The starting design is a 64-residue helical minibinder that rests its second and third helices against a mostly loop-built patch of (S)-2-haloacid dehalogenase from Alphaproteobacteria.

Target sequence: MIPNTILFDAYGTLLDVSGPGRRLAEKYGDIANDIGARVRILQITYSWHSSMMGRYAPFFDLTRHAVNVAMAEHGFQHEAFLEEFMEGFAQIEAFPDVAETLVLLKEQGINPVILSNGEKRYLERAFSHAGLMEQLSDIITVEEIRIFKPTMDVYRHAQEKCLVRGFVSSNPWDVTGASTFGFRTFWLNRQNRVFDGLAKPDDYSMIRSLKDILHHMANS

Starting binder sequence: MEFSPRAKEAYRLIQELKAALGDPGEAERLRERIIDLLQRIQRSARTKSGRRALWALVDEFFAI

Modelled complex:
Amino acid sequence: MIPNTILFDAYGTLLDVSGPGRRLAEKYGDIANDIGARVRILQITYSWHSSMMGRYAPFFDLTRHAVNVAMAEHGFQHEAFLEEFMEGFAQIEAFPDVAETLVLLKEQGINPVILSNGEKRYLERAFSHAGLMEQLSDIITVEEIRIFKPTMDVYRHAQEKCLVRGFVSSNPWDVTGASTFGFRTFWLNRQNRVFDGLAKPDDYSMIRSLKDILHHMANS
Amino acid sequence: MEFSPRAKEAYRLIQELKAALGDPGEAERLRERIIDLLQRIQRSARTKSGRRALWALVDEFFAI
């Protein structure tokens, strides 16, 4: 059991999900960004459908299907693109503010732990590539329970492993799930977007940058 | 508002820990007891007021 834990979502919160499309746009043009944006919508939607149907598939398999669908939707037929996108997603980069924030949290005795829809092996690869593995106290994934966020089972799975002090996600649907479960929840809104989830404003705290979490923990 | 028996006990143990900081062995035993009790409260808290009481206890404990 890990005490003094802040749980972090990975994809879209610490790991830059726009990166694979942006990298491929250098080779294929702006259509790669459009495909990437559509993939993000589809992979999330498929994770919800998968859980509603009781038909678990690994998140990377859902992502692969999303790339195929997005390519077809855009009339885009380049054999190498699929594997190039999937490799870029496997080696996805962290946002620039992550490394410093994790160091500062660890210095204050706070244990950063990942809670993700992804697979542990791919998350370990991404965080190792980013030089962040030593800053993480654990990586908790849905693989062990074979059901995706925002089902309560996912948040309960993390609660069984950690004494949770906070939960941070950039995704309003994940913020909604975590707050519904009962976590002290922070919505990371780097891009000043409207909250499009079902949680009420009283159910979460908005933070504009990842480091803002330190202000909420220091003032306790 | 009426705190649960576990929340009241956690509060008492936290006050005991503050008073015991000069005794490292006693402080460590109290920390272990408090963590276990806070985790039990975490699993059972269902109401908004119960969850907020938990957050306050957790914040106070880790500020020590």
């Amino acid at each position: 059991m890990i005490p003094n834990t802040i749980l972090f979502d990975a994809y879209g919160t610490l790991l830059d999900v726009s990166g694979p499309g942006r990298r491929l746009a250098e080779k294929y043009g702006d259509i790669a960004n459009d495909i990437g944006a559509r993939v993000r919508i589809l992979q999330i939607t498929y994770s919800w459908h998968s859980s509603m149907m009781g038909r678990y598939a690994p998140f990377f398999d859902l992502t692969r299907h999303a790339v195929n669908v997005a390519m077809a939707e855009h009339g885009f037929q380049h054999e190498a693109f699929l594997e190039e996108f999937m490799e870029g997603f496997a080696q996805i980069e962290a946002f620039p503010d992550v490394a410093e924030t994790l160091v500062l949290l660890k210095e204050q005795g706070i244990n950063p732990v990942i809670l993700s829809n992804g697979e542990k092996r791919y998350l370990e690869r991404a965080f190792s590539h980013a030089g962040l593995m030593e800053q993480l106290s654990d990586i908790i994934t849905v693989e062990e329970i074979r059901i995706f966020k925002p089902t309560m089972d996912v948040y309960r799975h993390a609660q069984e492993k950690c004494l949770v002090r906070g939960f941070v996600s950039s995704n309003p649907w994940d913020v909604t799930g975590a707050s519904t479960f009962g976590f002290r929840t922070f919505w990371l809104n780097r891009q000043n977007r409207v909250f499009d989830g079902l949680a009420k404003p009283d159910d979460y705290s908005m933070i504009r940058s990842l480091k803002d979490i330190l202000h909420h923990m220091a003032n306790s | 508002m009426e705190f649960s028996p576990r929340a009241k006990e956690a509060y008492r143990l936290i006050q005991e820990l503050k008073a015991a900081l000069g005794d490292p062995g006693e402080a460590e035993r109290l920390r272990e007891r408090i963590i276990d009790l806070l985790q039990r409260i975490q699993r059972s808290a269902r109401t908004k007021s119960g969850r907020r009481a938990l957050w306050a206890l957790v914040d106070e404990f880790f500020a020590i």

From helix 2, Leu38 and Gln39 touch target Leu163 and Met1, respectively, while Gln42 hydrogen-bonds to the target backbone. Helix 3 lays Arg51, Trp55, Val58 and Phe62 on the surface. Its Lys48 forms a salt bridge with target Asp202, and its Asp59 pairs with target Arg165 and Arg184. Every structure and outcome here is computed, not measured in a lab.

Each trial is compared with the baseline, the best design so far.

Trial 1. What do W55D and F62H do in helix 3?

Prediction: The pair is predicted to be severely damaging. In the baseline, Trp55 lies against target Phe183 and Arg184, and Phe62 against target Pro3, Asn4, Leu163 and Arg165. The variant cannot be placed reliably, perhaps because smaller, more polar side chains cover these patches poorly.

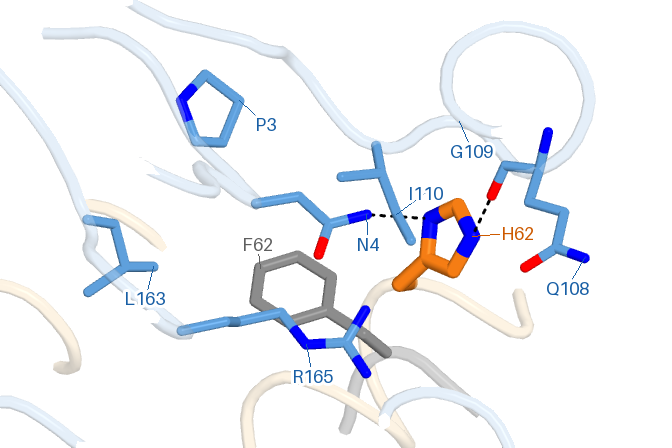
F62H near target Pro3, Asn4, Leu163 and Arg165, with the old side chain gray, the new one orange and target residues blue. In every panel, a dashed line is a polar contact in that particular model; the text counts only contacts that most of the models share.

Trial 2. How do Q39L in helix 2 and R51N in helix 3 fare?

Prediction: The variant is predicted to bind better and becomes the baseline. Leu39 keeps the contact with target Met1 and adds target Leu163, plausibly a good nonpolar match. Asn51 touches target Gly182, as arginine did. Binder Gln42 and Trp55 gain hydrogen bonds to the backbone of target Gln159 and Gly182, respectively, while binder Asp59 loses touch with target Ser220. Neither swap can be credited alone.

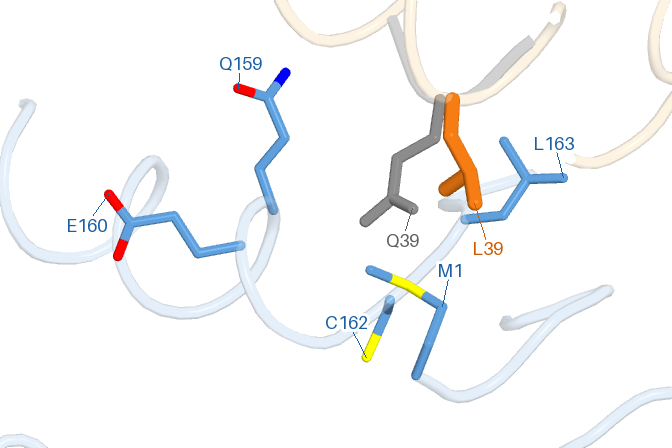
Q39L beside target Met1, Gln159 and Leu163.

Trial 3. What follows from K8Q in helix 1 together with W55Y?

Prediction: The predicted effect is positive, and both swaps carry forward. Position 8 makes no lasting target contact either way. Tyr55 keeps tryptophan's contacts with target Phe183 and Arg184, adds target Arg165, and hydrogen-bonds to the backbone of target Arg184 instead of Gly182. Binder Arg52 loses a hydrogen bond to the target's Asp202 backbone. Tyrosine's fit is the likelier cause, though it is not tested alone.

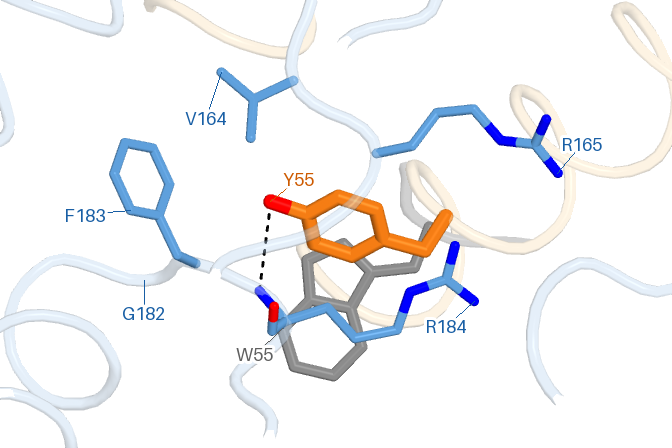
W55Y among target Arg165, Gly182, Phe183 and Arg184.

Trial 4. Does reversing a helix 2 charge with R33E matter?

Prediction: The swap is predicted to be tolerated, without gain, so the baseline stays. Neither side chain engages the target steadily.

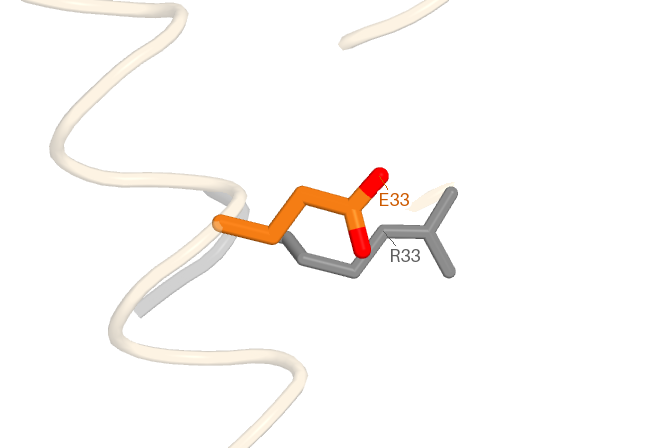
R33E, with no target residue close enough to draw.

Trial 5. What happens with Q42R and N51R?

Prediction: Together they are computed to be strongly unfavorable. Baseline Gln42 hydrogen-bonds to the backbone of target Gln159, Cys162 and Val164, and Asn51 touches target Gly182. The variant has no dependable placement. Arginine is longer than glutamine and its side chain cannot accept hydrogen bonds. Since the starting design accommodates Arg51, suspicion falls mainly on Q42R.

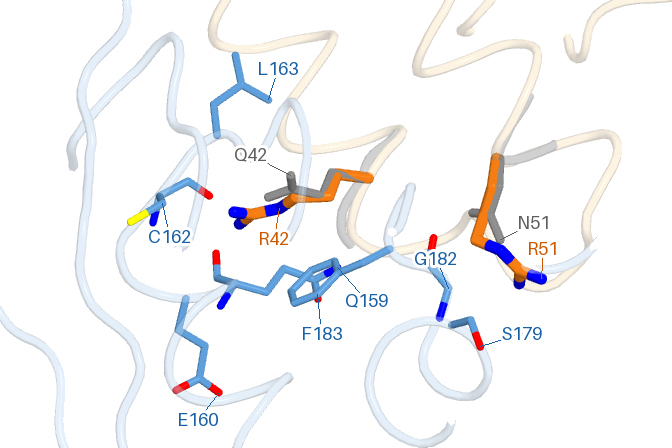
Q42R and N51R laid onto the baseline pose, near target Gln159, Cys162, Leu163 and Gly182.

Trial 6. How does helix 3 respond to V58K and F62R?

Prediction: This design is predicted to bind far worse. Val58 and Phe62 both lean on target Arg165 in the baseline, with Phe62 also reaching target Asn4 and Leu163. No convincing complex emerges after the swaps, possibly because the new positive charges repel that arginine.

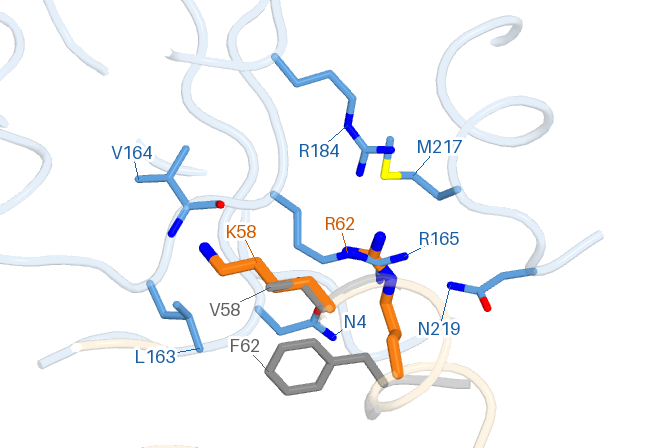
V58K and F62R overlaid on the baseline pose, near target Asn4, Leu163, Arg165 and Arg184.

Trial 7. What about D59G and A63L, toward the end of helix 3?

Prediction: The predicted effect is sharply negative. Baseline Asp59 forms salt bridges with target Arg165 and Arg184, while Ala63 grazes target Asn219. The variant's position is uncertain. Glycine removes the charge and may loosen the helix, and leucine may crowd its neighbors.

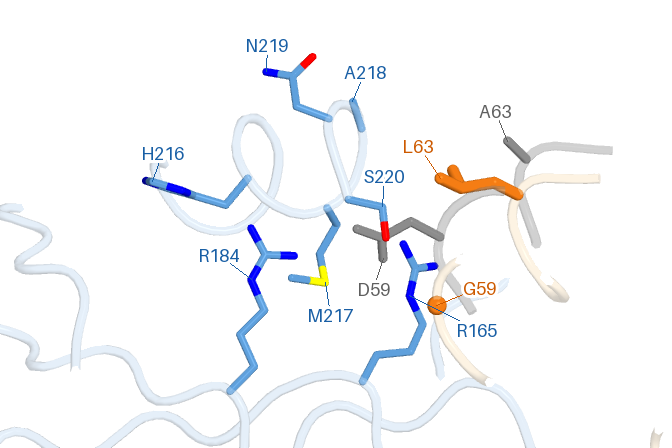
D59G and A63L near target Arg165, Arg184 and Asn219.

Trial 8. What does E32R change in helix 2?

Prediction: The computed result is about level, and the swap is not kept. Position 32 has no persistent target partner with either charge.

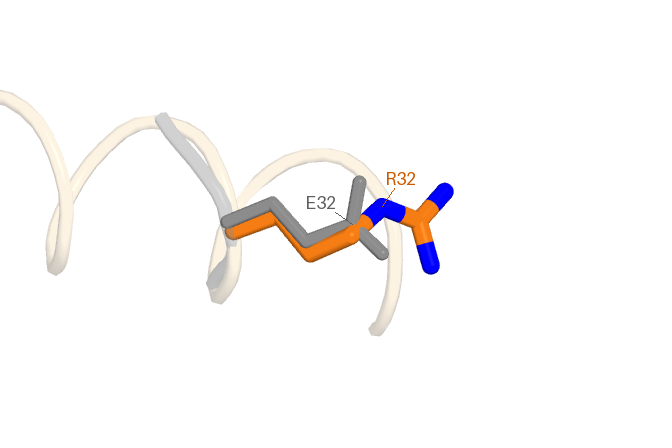
E32R, with no target residue within drawing range.

Trial 9. What comes of restoring two starting residues with L39Q and Y55W?

Prediction: The reversal is predicted to be very harmful. Gln39 retains target Met1 but loses Leu163. Trp55 still covers target Phe183 and Arg184, but gives up target Arg165 and the hydrogen bond to the Arg184 backbone. Binder Gln42 loses its bond to the target's Gln159 backbone, although binder Arg52 regains its bond to target Asp202. This supports Leu39 and Tyr55 as a pair.

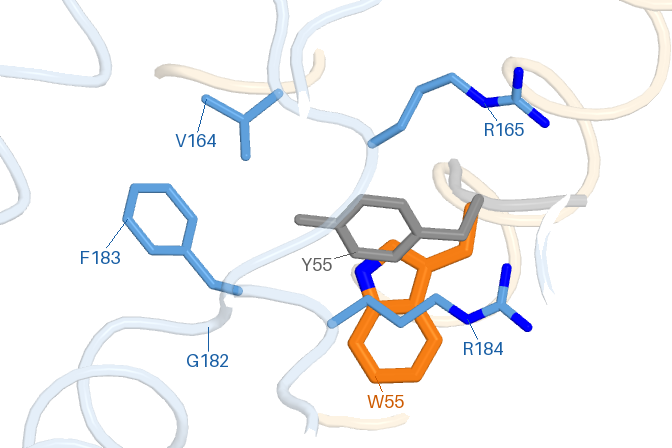
Y55W beside target Arg165, Phe183 and Arg184.

Trial 10. Where do N51Y and Y55E lead?

Prediction: They are computed to be highly unfavorable. Baseline Asn51 meets target Gly182, and Tyr55 spans target Arg165, Phe183 and Arg184. The variant finds no trustworthy binding position. Glutamate might seem suited to those arginines, but, as with aspartate in trial 1, charge may be no substitute for a ring. The bulk of Tyr51 could also contribute.

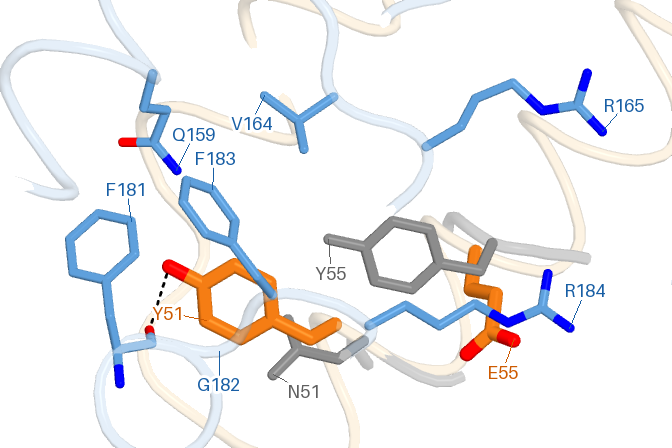
N51Y and Y55E near target Arg165, Gly182, Phe183 and Arg184.

Trial 11. What is the effect of V58A alone?

Prediction: It is predicted to be advantageous and joins the baseline. Valine rests against target Arg165, whereas alanine only brushes it, and binder Tyr55 gains a hydrogen bond to the target's Gly182 backbone. The smaller side chain may let the tyrosine settle more closely, and alanine also suits a helix better than valine.

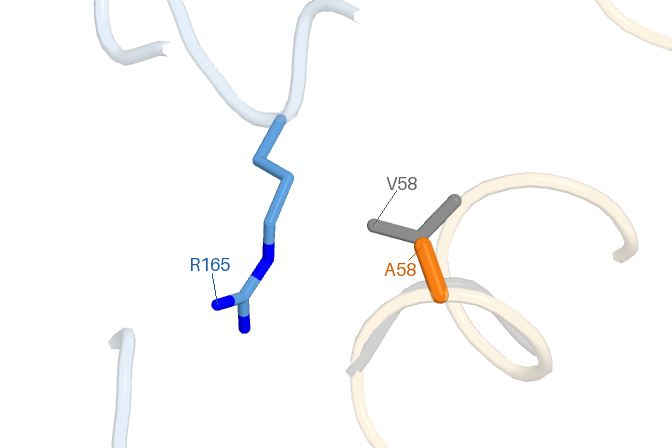
V58A next to target Arg165.

Trial 12. How does Y11R in helix 1 combine with R33E?

Prediction: The pair is predicted to be harmless but no improvement, so it is dropped. Neither position holds a target contact before or after.

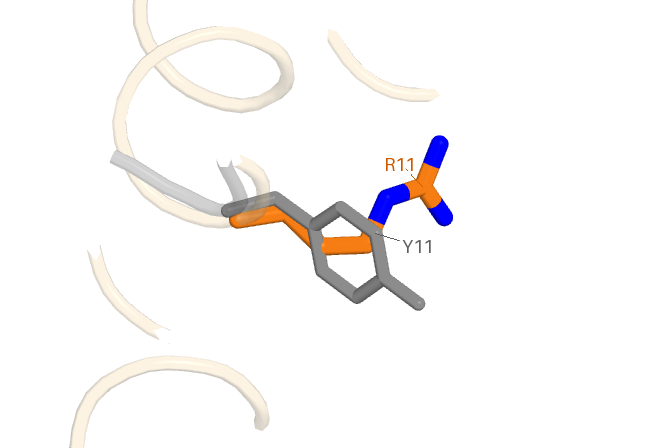
Y11R, with no target residue near enough to show.

Trial 13. Do L39I and R43K in helix 2 make a difference?

Prediction: Predicted binding is about the same, and the baseline stands. Like leucine, Ile39 touches target Met1 and Leu163, suggesting that either shape serves. Position 43 has no steady target partner as arginine or lysine.

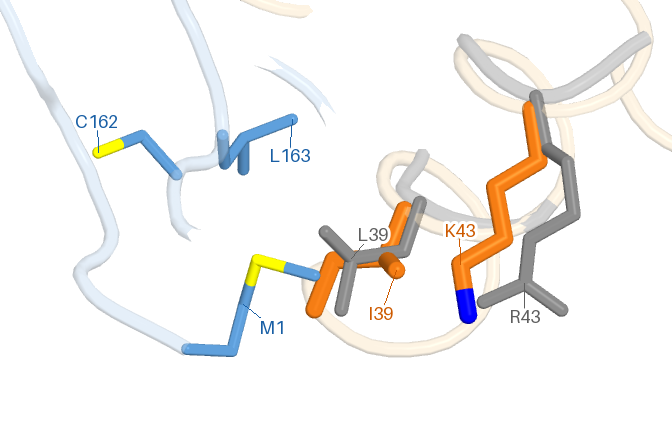
L39I and R43K with target Met1, Cys162 and Leu163.

Trial 14. And L37R with L39V, in the same helix?

Prediction: These swaps are predicted to be tolerated, with little change, and are not adopted. The shorter Val39 still reaches target Met1 and Leu163, so nonpolar character seems to matter more than exact shape. Neither residue at 37 engages the target consistently.

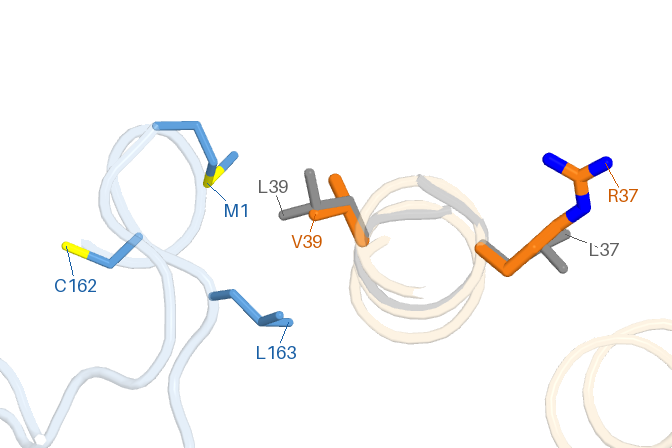
L37R and L39V with target Met1, Cys162 and Leu163.

Trial 15. What do Y11R and R12D do in helix 1?

Prediction: The predicted effect is neutral, leaving the baseline in place. Old and new side chains alike lack stable target contacts.

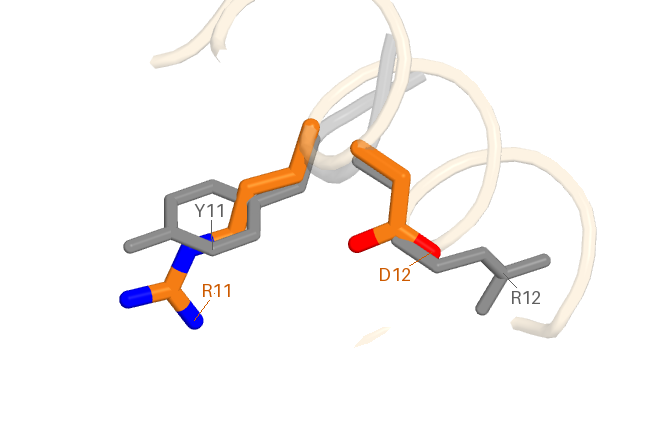
Y11R and R12D, with no target residue close enough to appear.

Trial 16. How does A19G in helix 1 fare alongside R33E?

Prediction: The combination is computed to make little difference and is not retained. Glycine can weaken a helix, but no cost is evident here, and neither position gains or loses a steady target contact.

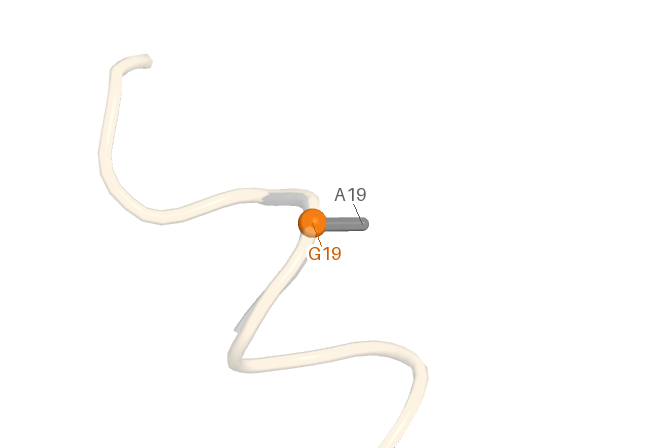
A19G, with no target residue in range to draw.

The best design overall comes from trial 11 and carries K8Q, Q39L, R51N, W55Y and V58A. It is predicted to bind far better than the start, and its interface is modelled with confidence.

Final binder sequence: MEFSPRAQEAYRLIQELKAALGDPGEAERLRERIIDLLLRIQRSARTKSGNRALYALADEFFAI

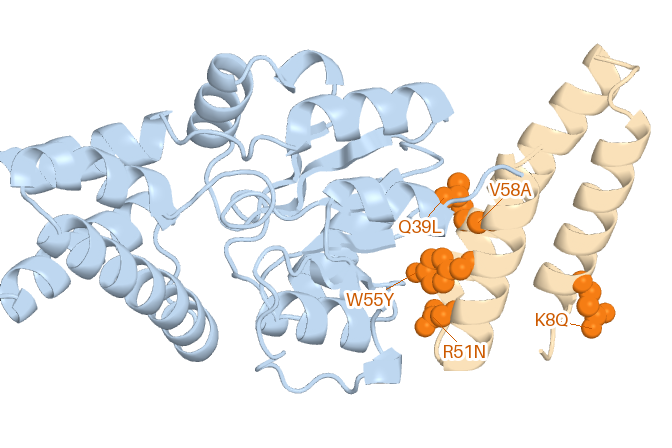
The final complex, with the target pale blue, the binder pale orange and side chains that differ from the start as orange spheres.

On binder helix 2, the predictions favor nonpolar side chains against target Met1 and Leu163: leucine, isoleucine or valine at 39, beside the unvaried Leu38. Gln42 supplies an amide for hydrogen bonds to the target backbone.

On helix 3, they favor tyrosine at 55 for packing and bonds to the target backbone, a small alanine at 58, acidic Asp59 facing target Arg165 and Arg184, and aromatic Phe62. Binder Lys48, Asn51 and Ala63 complete the final interface at target Asp203, Gly182 and Asn219, respectively.

Most evidence comes from paired swaps, but it argues against arginine at 42, acids at 55, positive charges at 58 and 62, histidine at 62, and glycine at 59 with leucine at 63. Swaps made only away from the interface bring no predicted gain.